# Nanobody contacts on a bacterial DUF4258 domain

This site asks a binder to cover hydrophobic side chains while also accommodating the charged groups and exposed backbone beside them. It belongs to a bacterial DUF4258 domain-containing protein, and the binder was a nanobody (VHH). All structures and effects described here are predictions from a structural model, plausible but never verified by experiment.

Target sequence: MFFGSLQVLSLFQSCEWYILLKDVMASVENGKVVEYYPEYPKGPCVLVLQKNREGNPIHVVWGIPKNAFSPAVLVTAYKPDPLIWSDDFMERRK

Starting nanobody: QVQLVESGGGSVQPGESLRLSCQASGRIDNFAIMAWYRQAPGKQRELVARIIARTYPEYGDSAWGRFTISRDNTRNTVYLQMTSLNVEDTAVYYCNGERLSYEGPPDFRDYWGRGTQVTVSS

Modelled complex:
Amino acid sequence: MFFGSLQVLSLFQSCEWYILLKDVMASVENGKVVEYYPEYPKGPCVLVLQKNREGNPIHVVWGIPKNAFSPAVLVTAYKPDPLIWSDDFMERRK
Amino acid sequence: QVQLVESGGGSVQPGESLRLSCQASGRIDNFAIMAWYRQAPGKQRELVARIIARTYPEYGDSAWGRFTISRDNTRNTVYLQMTSLNVEDTAVYYCNGERLSYEGPPDFRDYWGRGTQVTVSS
């Protein structure tokens, strides 16, 4: 009925914590997979570039379930930092 | 809904090479994992190779060192380059993709192609 184990955390206190759960869920199928983190402390996950209803970018970390019976886990979401990420938020700046 | 269509299968002799392609009917840059599986007659389907995110490959034991998986998100295509083929590689090869879905609880939904036959015989 409800989404699985869903945790939306603000990782950056100076960033707006107005990333709404509805915006994350509504944009997941239109996202672009950015990075893979096999050694993430909470388990393997992928970084996905999504957008809110206004078109603003969101980076969302989705946990990859270990078996087919477990739902995907929303690990965290944040606004990508343009000083760290390329203009399209798909590549880290060198 | 995305459809996956394999091509490039056929009959070859031992030692030869073959390149399989998997064309998606839509975008694949939202697929977390793209993969190739195979099933020989009388055997269970097995993982040949998968590519996680954009560039992270993993290979099954049977493919290690001989096969290379790649994905081209701009062409919505996944490739399997097979070299040093032998008779034990004879199987139907299936393209598979896992995409995060919204249509219920968030999950990684599987998509499968119909398969392409690879036959290695002298």

Residues are numbered sequentially along each chain, without an antibody numbering scheme. Every mutation was made in the nanobody, and each design was compared with the parent sequence, the best one up to that point.

## CDR1 and CDR3 around target Glu29

The first design, S101E, replaced a CDR3 serine that hydrogen-bonded to target Glu29. It was predicted to impair binding, and no reliable pose emerged. A carboxylate here would probably forfeit the hydrogen bond and repel the target's glutamate.

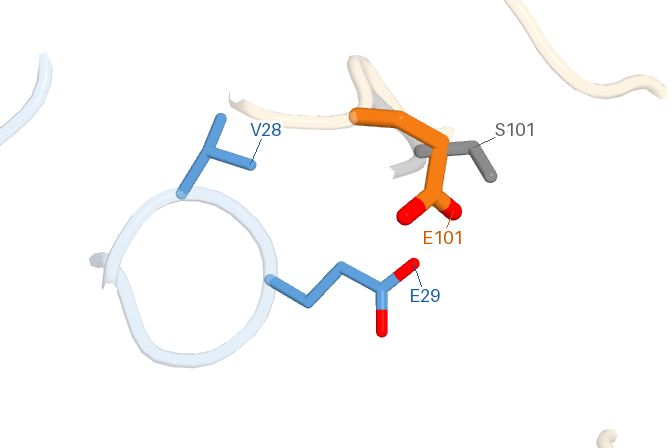
S101E, overlaid on the parent pose, near target Val28 and Glu29, with the old side chain gray, the new one orange and target residues blue. Dashes in these pictures mark polar contacts in a single prediction; the description keeps to bonds found in a majority of the models.

R27L, D29L and I52T came together. In CDR1, Arg27 had hydrogen-bonded to the backbone of target Asn30 and Gly31, while Asp29 lay against target Lys32 and paired backbones with Val33. In CDR2, Ile52 touched target Tyr36. The combination was predicted to destabilize the complex, leaving its geometry uncertain. Leucine cannot make arginine's side-chain hydrogen bonds, though any of these mutations could have been responsible.

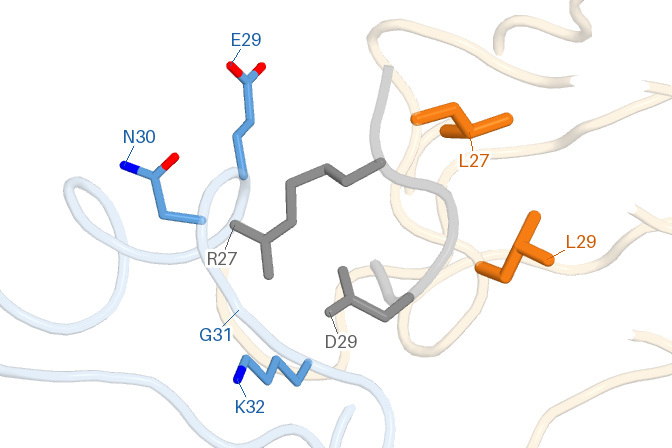
R27L and D29L, overlaid on the parent pose, beside target Glu29 through Lys32.

S101A removed only the hydroxyl from the serine bonded to target Glu29. Predicted binding was impaired, with no dependable pose. Since alanine adds neither bulk nor charge, the hydroxyl itself seemed to matter.

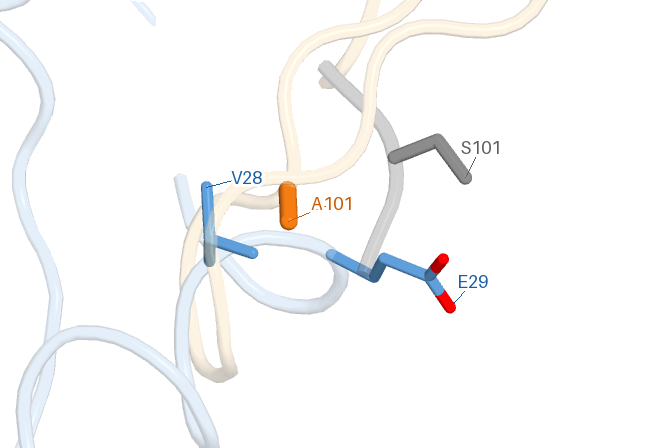
S101A, overlaid on the parent pose, near target Val28 and Glu29.

A32Y enlarged a CDR1 alanine resting on target Val46, and E103N neutralized a CDR3 glutamate close to target Glu29. The model predicted a destabilized complex and could not place the nanobody with confidence. Tyrosine may have been too bulky, but the two effects could not be separated.

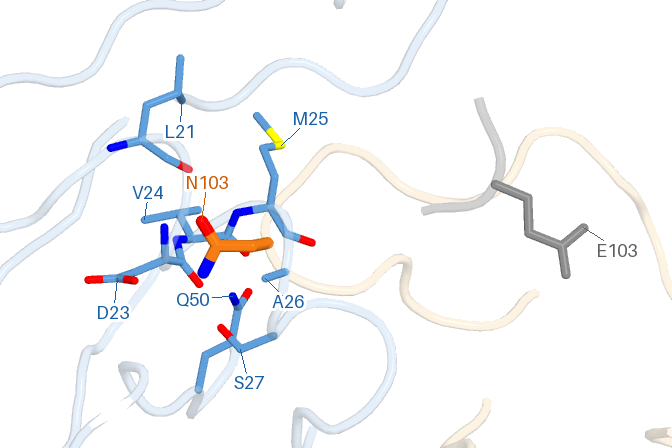
E103N, overlaid on the parent pose, with target Asp23 through Ser27, Leu21 and Gln50.

D29S shortened and neutralized the aspartate lying against target Lys32. It was predicted to impair binding and gave no settled pose. Serine can still make a backbone hydrogen bond, so the cost may have been a lost attraction to the lysine or an altered loop shape.

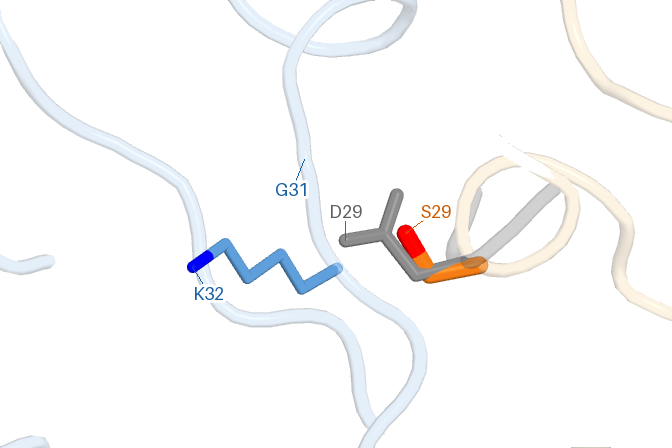
D29S, overlaid on the parent pose, near target Gly31 and Lys32.

## The hydrophobic face and its rim

Y102K and F108Y altered two CDR3 aromatics. Tyr102 had covered target Met25, Val28 and Glu29, hydrogen-bonding to the last through its backbone, and Phe108 sat against target Ile64, Pro65 and Ala72. The pair was predicted to destabilize the complex, and the pose was unresolved. Both mutations brought polar groups to largely nonpolar contacts, a plausible shared cause.

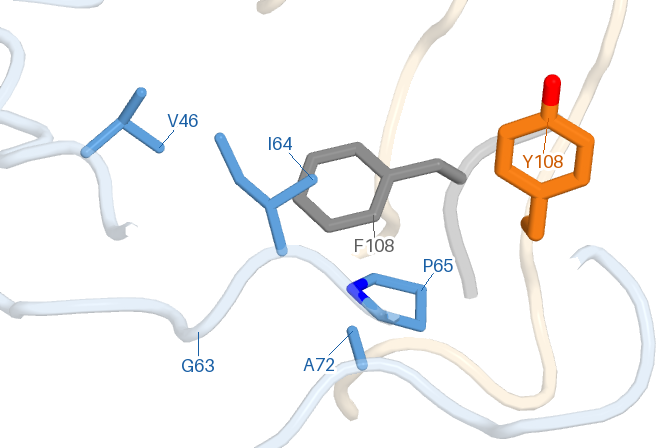
F108Y, overlaid on the parent pose, among target Val46, Gly63, Ile64, Pro65 and Ala72.

The next design combined D29Y, F31V and D107S. Asp29 adjoined target Lys32 and Val33, whereas Phe31 only grazed target Val33 and Asp107 grazed target Ala72. Impaired binding was predicted, without a trustworthy pose. Losing Asp29 may have been enough, although the smaller residue at 31 could also have unsettled CDR1.

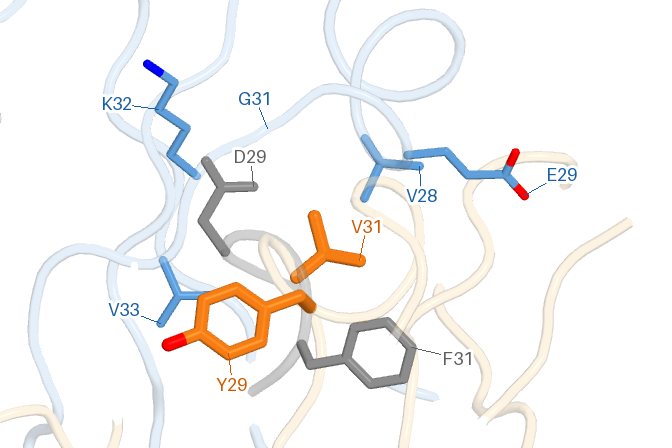
D29Y and F31V, overlaid on the parent pose, near target Val28, Glu29, Gly31, Lys32 and Val33.

L100Y exchanged the CDR3 leucine nestled against target Val28 and Trp62. This was predicted to destabilize the complex, and no clear arrangement was found. A longer, rigid ring with a hydroxyl may have fitted poorly where a branched aliphatic chain had sat.

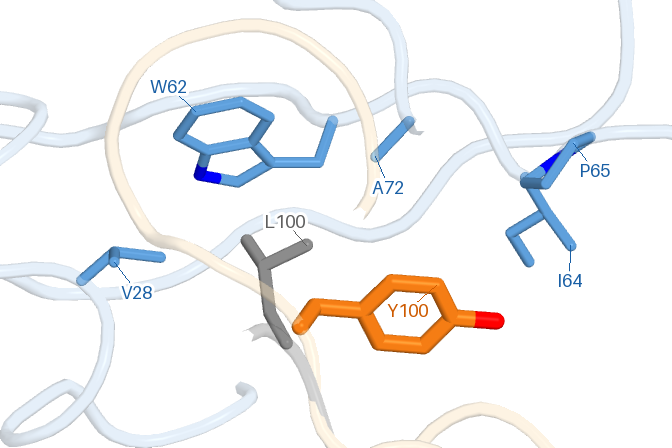
L100Y, overlaid on the parent pose, with target Val28, Trp62, Ile64, Pro65 and Ala72.

Y102R put a positive charge in place of the ring covering target Met25, Val28 and Glu29. It was predicted to impair binding and left the pose in doubt. Any attraction to the glutamate apparently failed to repay the lost aromatic surface.

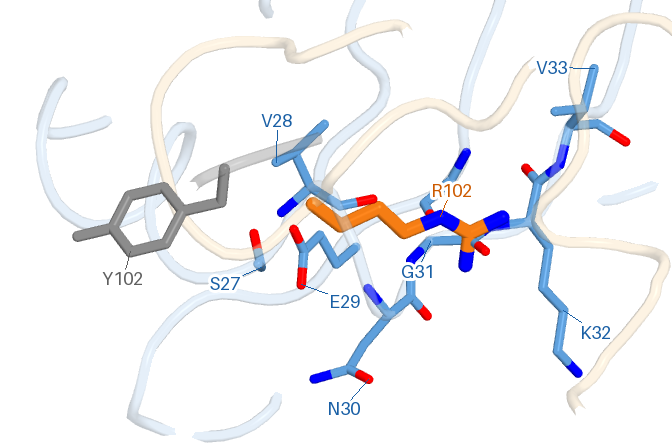
Y102R, overlaid on the parent pose, near target Ser27 through Val33 and Leu49.

D29N kept the shape of the aspartate beside target Lys32 but removed its charge. The modelled complex was destabilized and had no well-defined pose. So conservative a swap pointed to a role for the carboxylate itself.

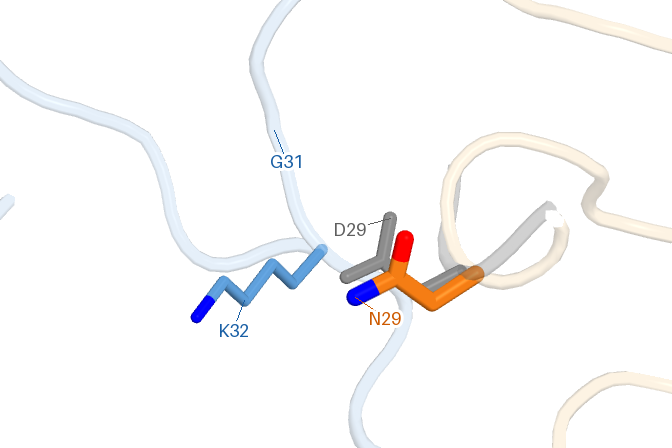
D29N, overlaid on the parent pose, near target Gly31 and Lys32.

## The polar rim and the strand edge

E103S replaced the glutamate near target Glu29 with a small neutral residue. It was predicted to improve binding greatly and became the parent sequence. Ser103 made no lasting target contact, so the gain probably came from relieving charge repulsion. E103N had also removed that charge, but A32Y may have masked any benefit.

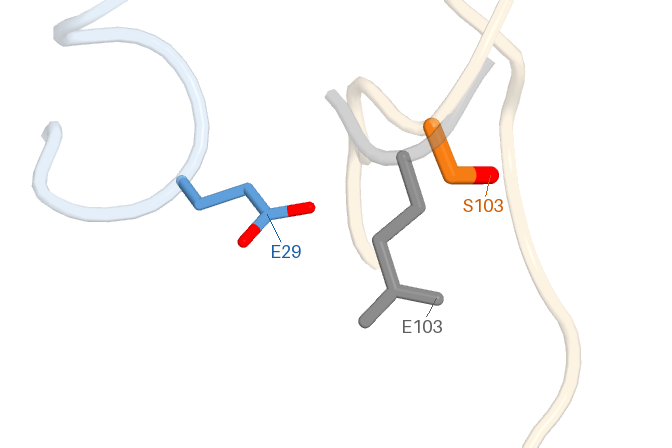
E103S beside target Glu29.

D29S was then tried in the new parent, where Asp29's only steady contact was its backbone hydrogen bond to target Val33. The mutation was predicted to destabilize the complex severely, with no credible pose. That contact did not explain the side-chain preference; the aspartate may have shaped CDR1 or attracted the target's lysine from a distance.

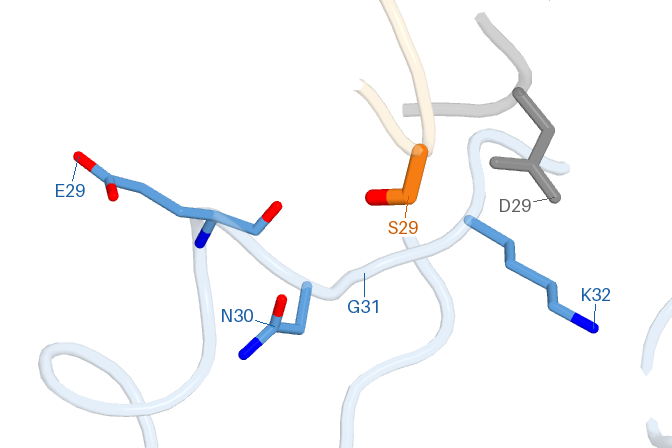
D29S, overlaid on the parent pose, beside target Glu29 through Lys32.

R27L and A53W changed the arginine bonded to the backbone of target Asn30 and Gly31, and the CDR2 alanine against target Glu35 and Tyr36. Predicted binding was heavily impaired, and the nanobody could not be placed reliably. Lost hydrogen bonds, crowding by tryptophan, or both could have been responsible.

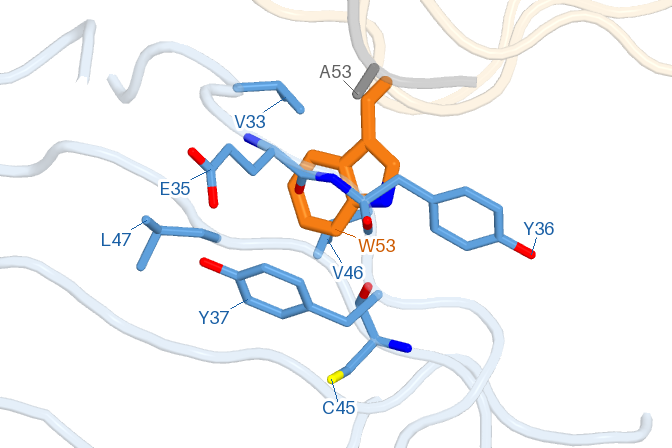
A53W, overlaid on the parent pose, among target Val33, Glu35, Tyr36, Tyr37 and Cys45 through Leu47.

## CDR3 near target Trp62 and CDR2 near target Tyr36

P106V, D107T and F108W rewrote a stretch of CDR3. Pro106 had touched target Met25 and Trp62 and paired backbones with Ala72. Asp107 brushed target Ala72, and Phe108 lay on target Ile64, Pro65 and Ala72. Together the mutations were predicted to stabilize the complex greatly, and all were carried forward.

Val106 kept the proline's contacts and added packing against target Val28 and Ala72, while Thr107 remained peripheral. Trp108 extended to target Val46 and hydrogen-bonded to the Gly63 backbone, as an indole NH can and a phenyl ring cannot. The nanobody's Arg27 and Tyr102 also gained contacts. Fuller hydrophobic coverage and the new bond were likely contributors, though no mutation was tested alone.

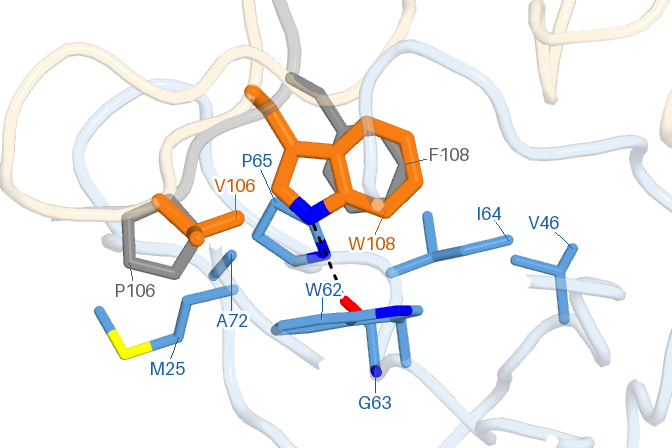
F108W and P106V against target Met25, Val46, Trp62 through Pro65 and Ala72.

R27S, A53L and V106I followed. Arg27 had held target Asn30 and Gly31, Ala53 met target Glu35 and Tyr36, and Val106 covered target Met25, Val28, Trp62 and Ala72. This design was predicted to impair binding sharply. Ile106 kept the valine's contacts, but Ser27 no longer engaged the target. Leu53 spread onto target Val33 and Val34, and the nanobody's Arg54 lost its hydrogen bonds to the backbone of target Val34 and Met90. The nanobody's Ala32 also shifted from target Val46 to Val33. The leucine may have displaced CDR2, compounding the loss of Arg27.

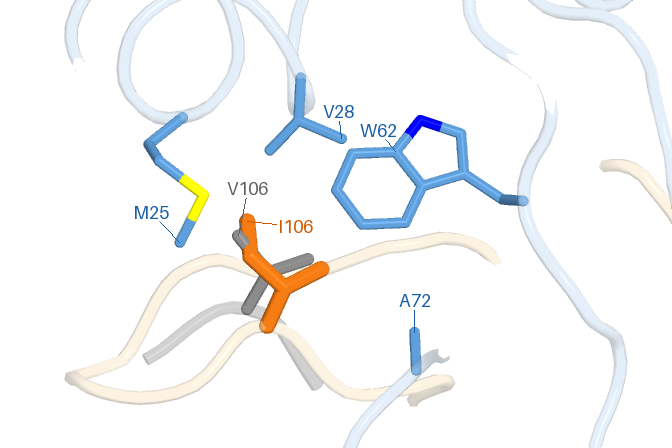
V106I against target Met25, Val28, Trp62 and Ala72.

P57I in CDR2 and E98M in CDR3 changed residues with no persistent target contact. They were predicted to improve binding, and both joined the parent sequence. Ile57 stayed off the target, while Met98 settled against target Pro65. Trading a carboxylate for a nonpolar chain plausibly suited that surface, although P57I may have contributed through loop shape.

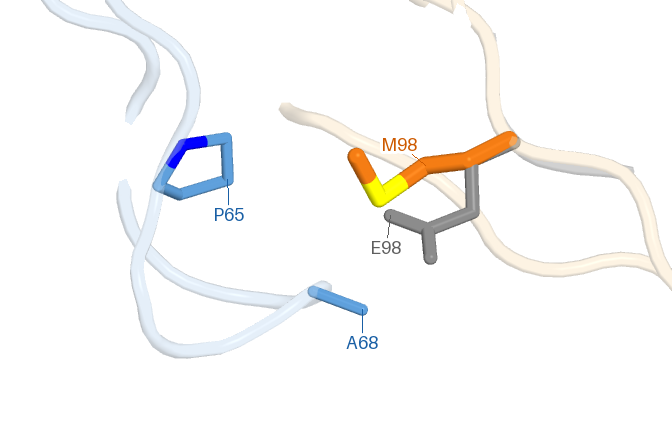
E98M near target Pro65 and Ala68.

R27N, I52W and A53F replaced the arginine on target Asn30 and Gly31, the isoleucine on target Tyr36, and the alanine on target Glu35 and Tyr36. A large destabilization of the complex was predicted. Asn27 made no stable contact, Trp52 still touched target Tyr36, and Phe53 lay on target Val33 and Val34 instead. The nanobody's Arg54 again lost its hydrogen bonds to the target backbone, and Val106 lost packing against target Ala72. Bulk at 53 was again a suspect, but it had never been tried with Arg27 intact.

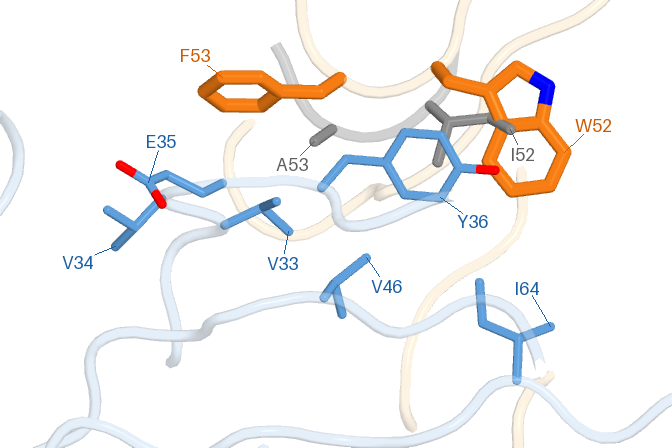
A53F and I52W among target Val33 through Tyr36, Val46 and Ile64.

## The flanks of the interface

D110E lengthened a CDR3 aspartate that touched target Ala68. Predicted binding was essentially unchanged, and the parent sequence was kept. Glu110 did not hold the contact, which therefore seemed to contribute little.

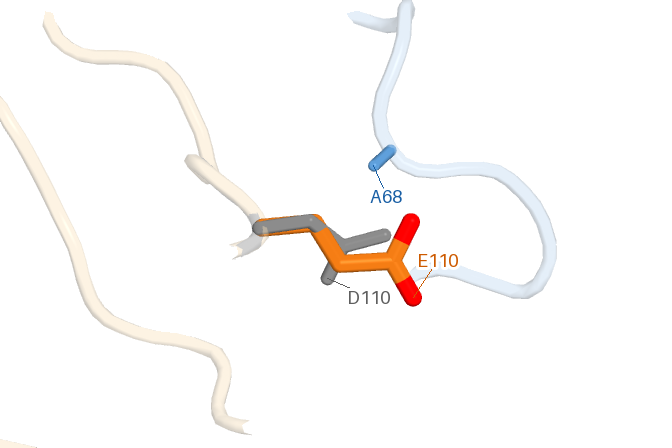
D110E near target Ala68.

A32F, Y56W and Y102H altered a residue in each CDR. Ala32 had rested on target Val46, Tyr56 on target Tyr36 and Pro38, and Tyr102 on target Met25 and Ala26, with its backbone bonded to Glu29. The design was predicted to impair binding. Phe32 additionally reached target Val33, Val48, Trp62 and Ile64, and Trp56 kept the tyrosine's partners. His102 retained the backbone bond and touched target Met25, Val28 and Glu29. These contacts did not explain the decline, though crowding at 32 or a more polar ring at 102 might have.

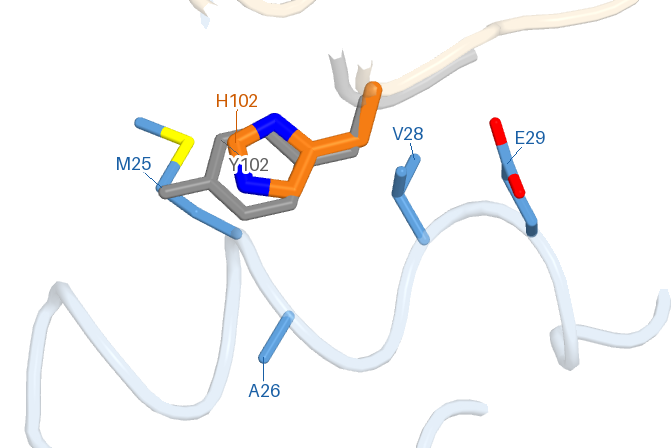
Y102H near target Met25, Ala26, Val28 and Glu29.

## What the site asks of a binder

The best design carried P57I, E98M, E103S, P106V, D107T and F108W. It had a confidently modelled interface and was predicted to bind far better than the starting nanobody.

Final nanobody: QVQLVESGGGSVQPGESLRLSCQASGRIDNFAIMAWYRQAPGKQRELVARIIARTYIEYGDSAWGRFTISRDNTRNTVYLQMTSLNVEDTAVYYCNGMRLSYSGPVTWRDYWGRGTQVTVSS

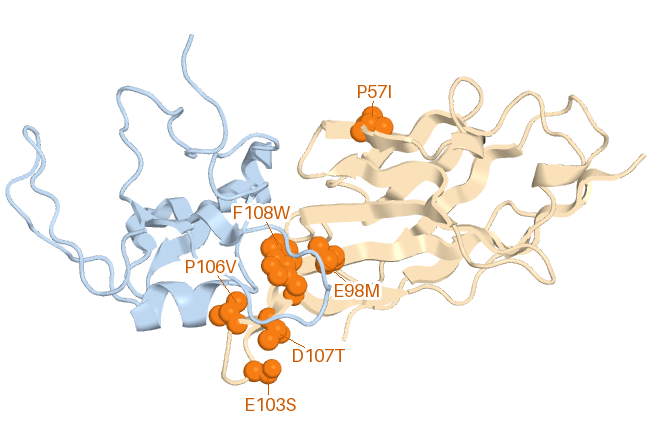
The final complex, with the target pale blue, the nanobody pale orange and side chains that differ from the start shown as orange spheres.

The predictions favored a nonpolar CDR3 face: Leu100 and Val106 on target Val28 and Trp62, Tyr102 on target Met25, and Met98 on target Pro65. Trp108 covered target Val46, Ile64 and Pro65 while bonding to the Gly63 backbone. Support for positions 98, 106 and 108 came only from combined mutations.

Around target Glu29, the predictions favored a hydroxyl at nanobody position 101 and a small neutral residue at 103. Along the target's strand edge and adjoining loop, they favored Asp29 and, less directly, Arg27 and alanines at 32 and 53. The small residue at 53 probably left Arg54 room to reach the target backbone alongside its salt bridge to target Glu91.

The predictions argued against acidic side chains at 101 or 103, basic ones at 102, tyrosine at 100 and neutral replacements for Asp29. Bulky residues at 32 or 53 also appeared only in designs with weaker predicted binding, even when they touched more of the target.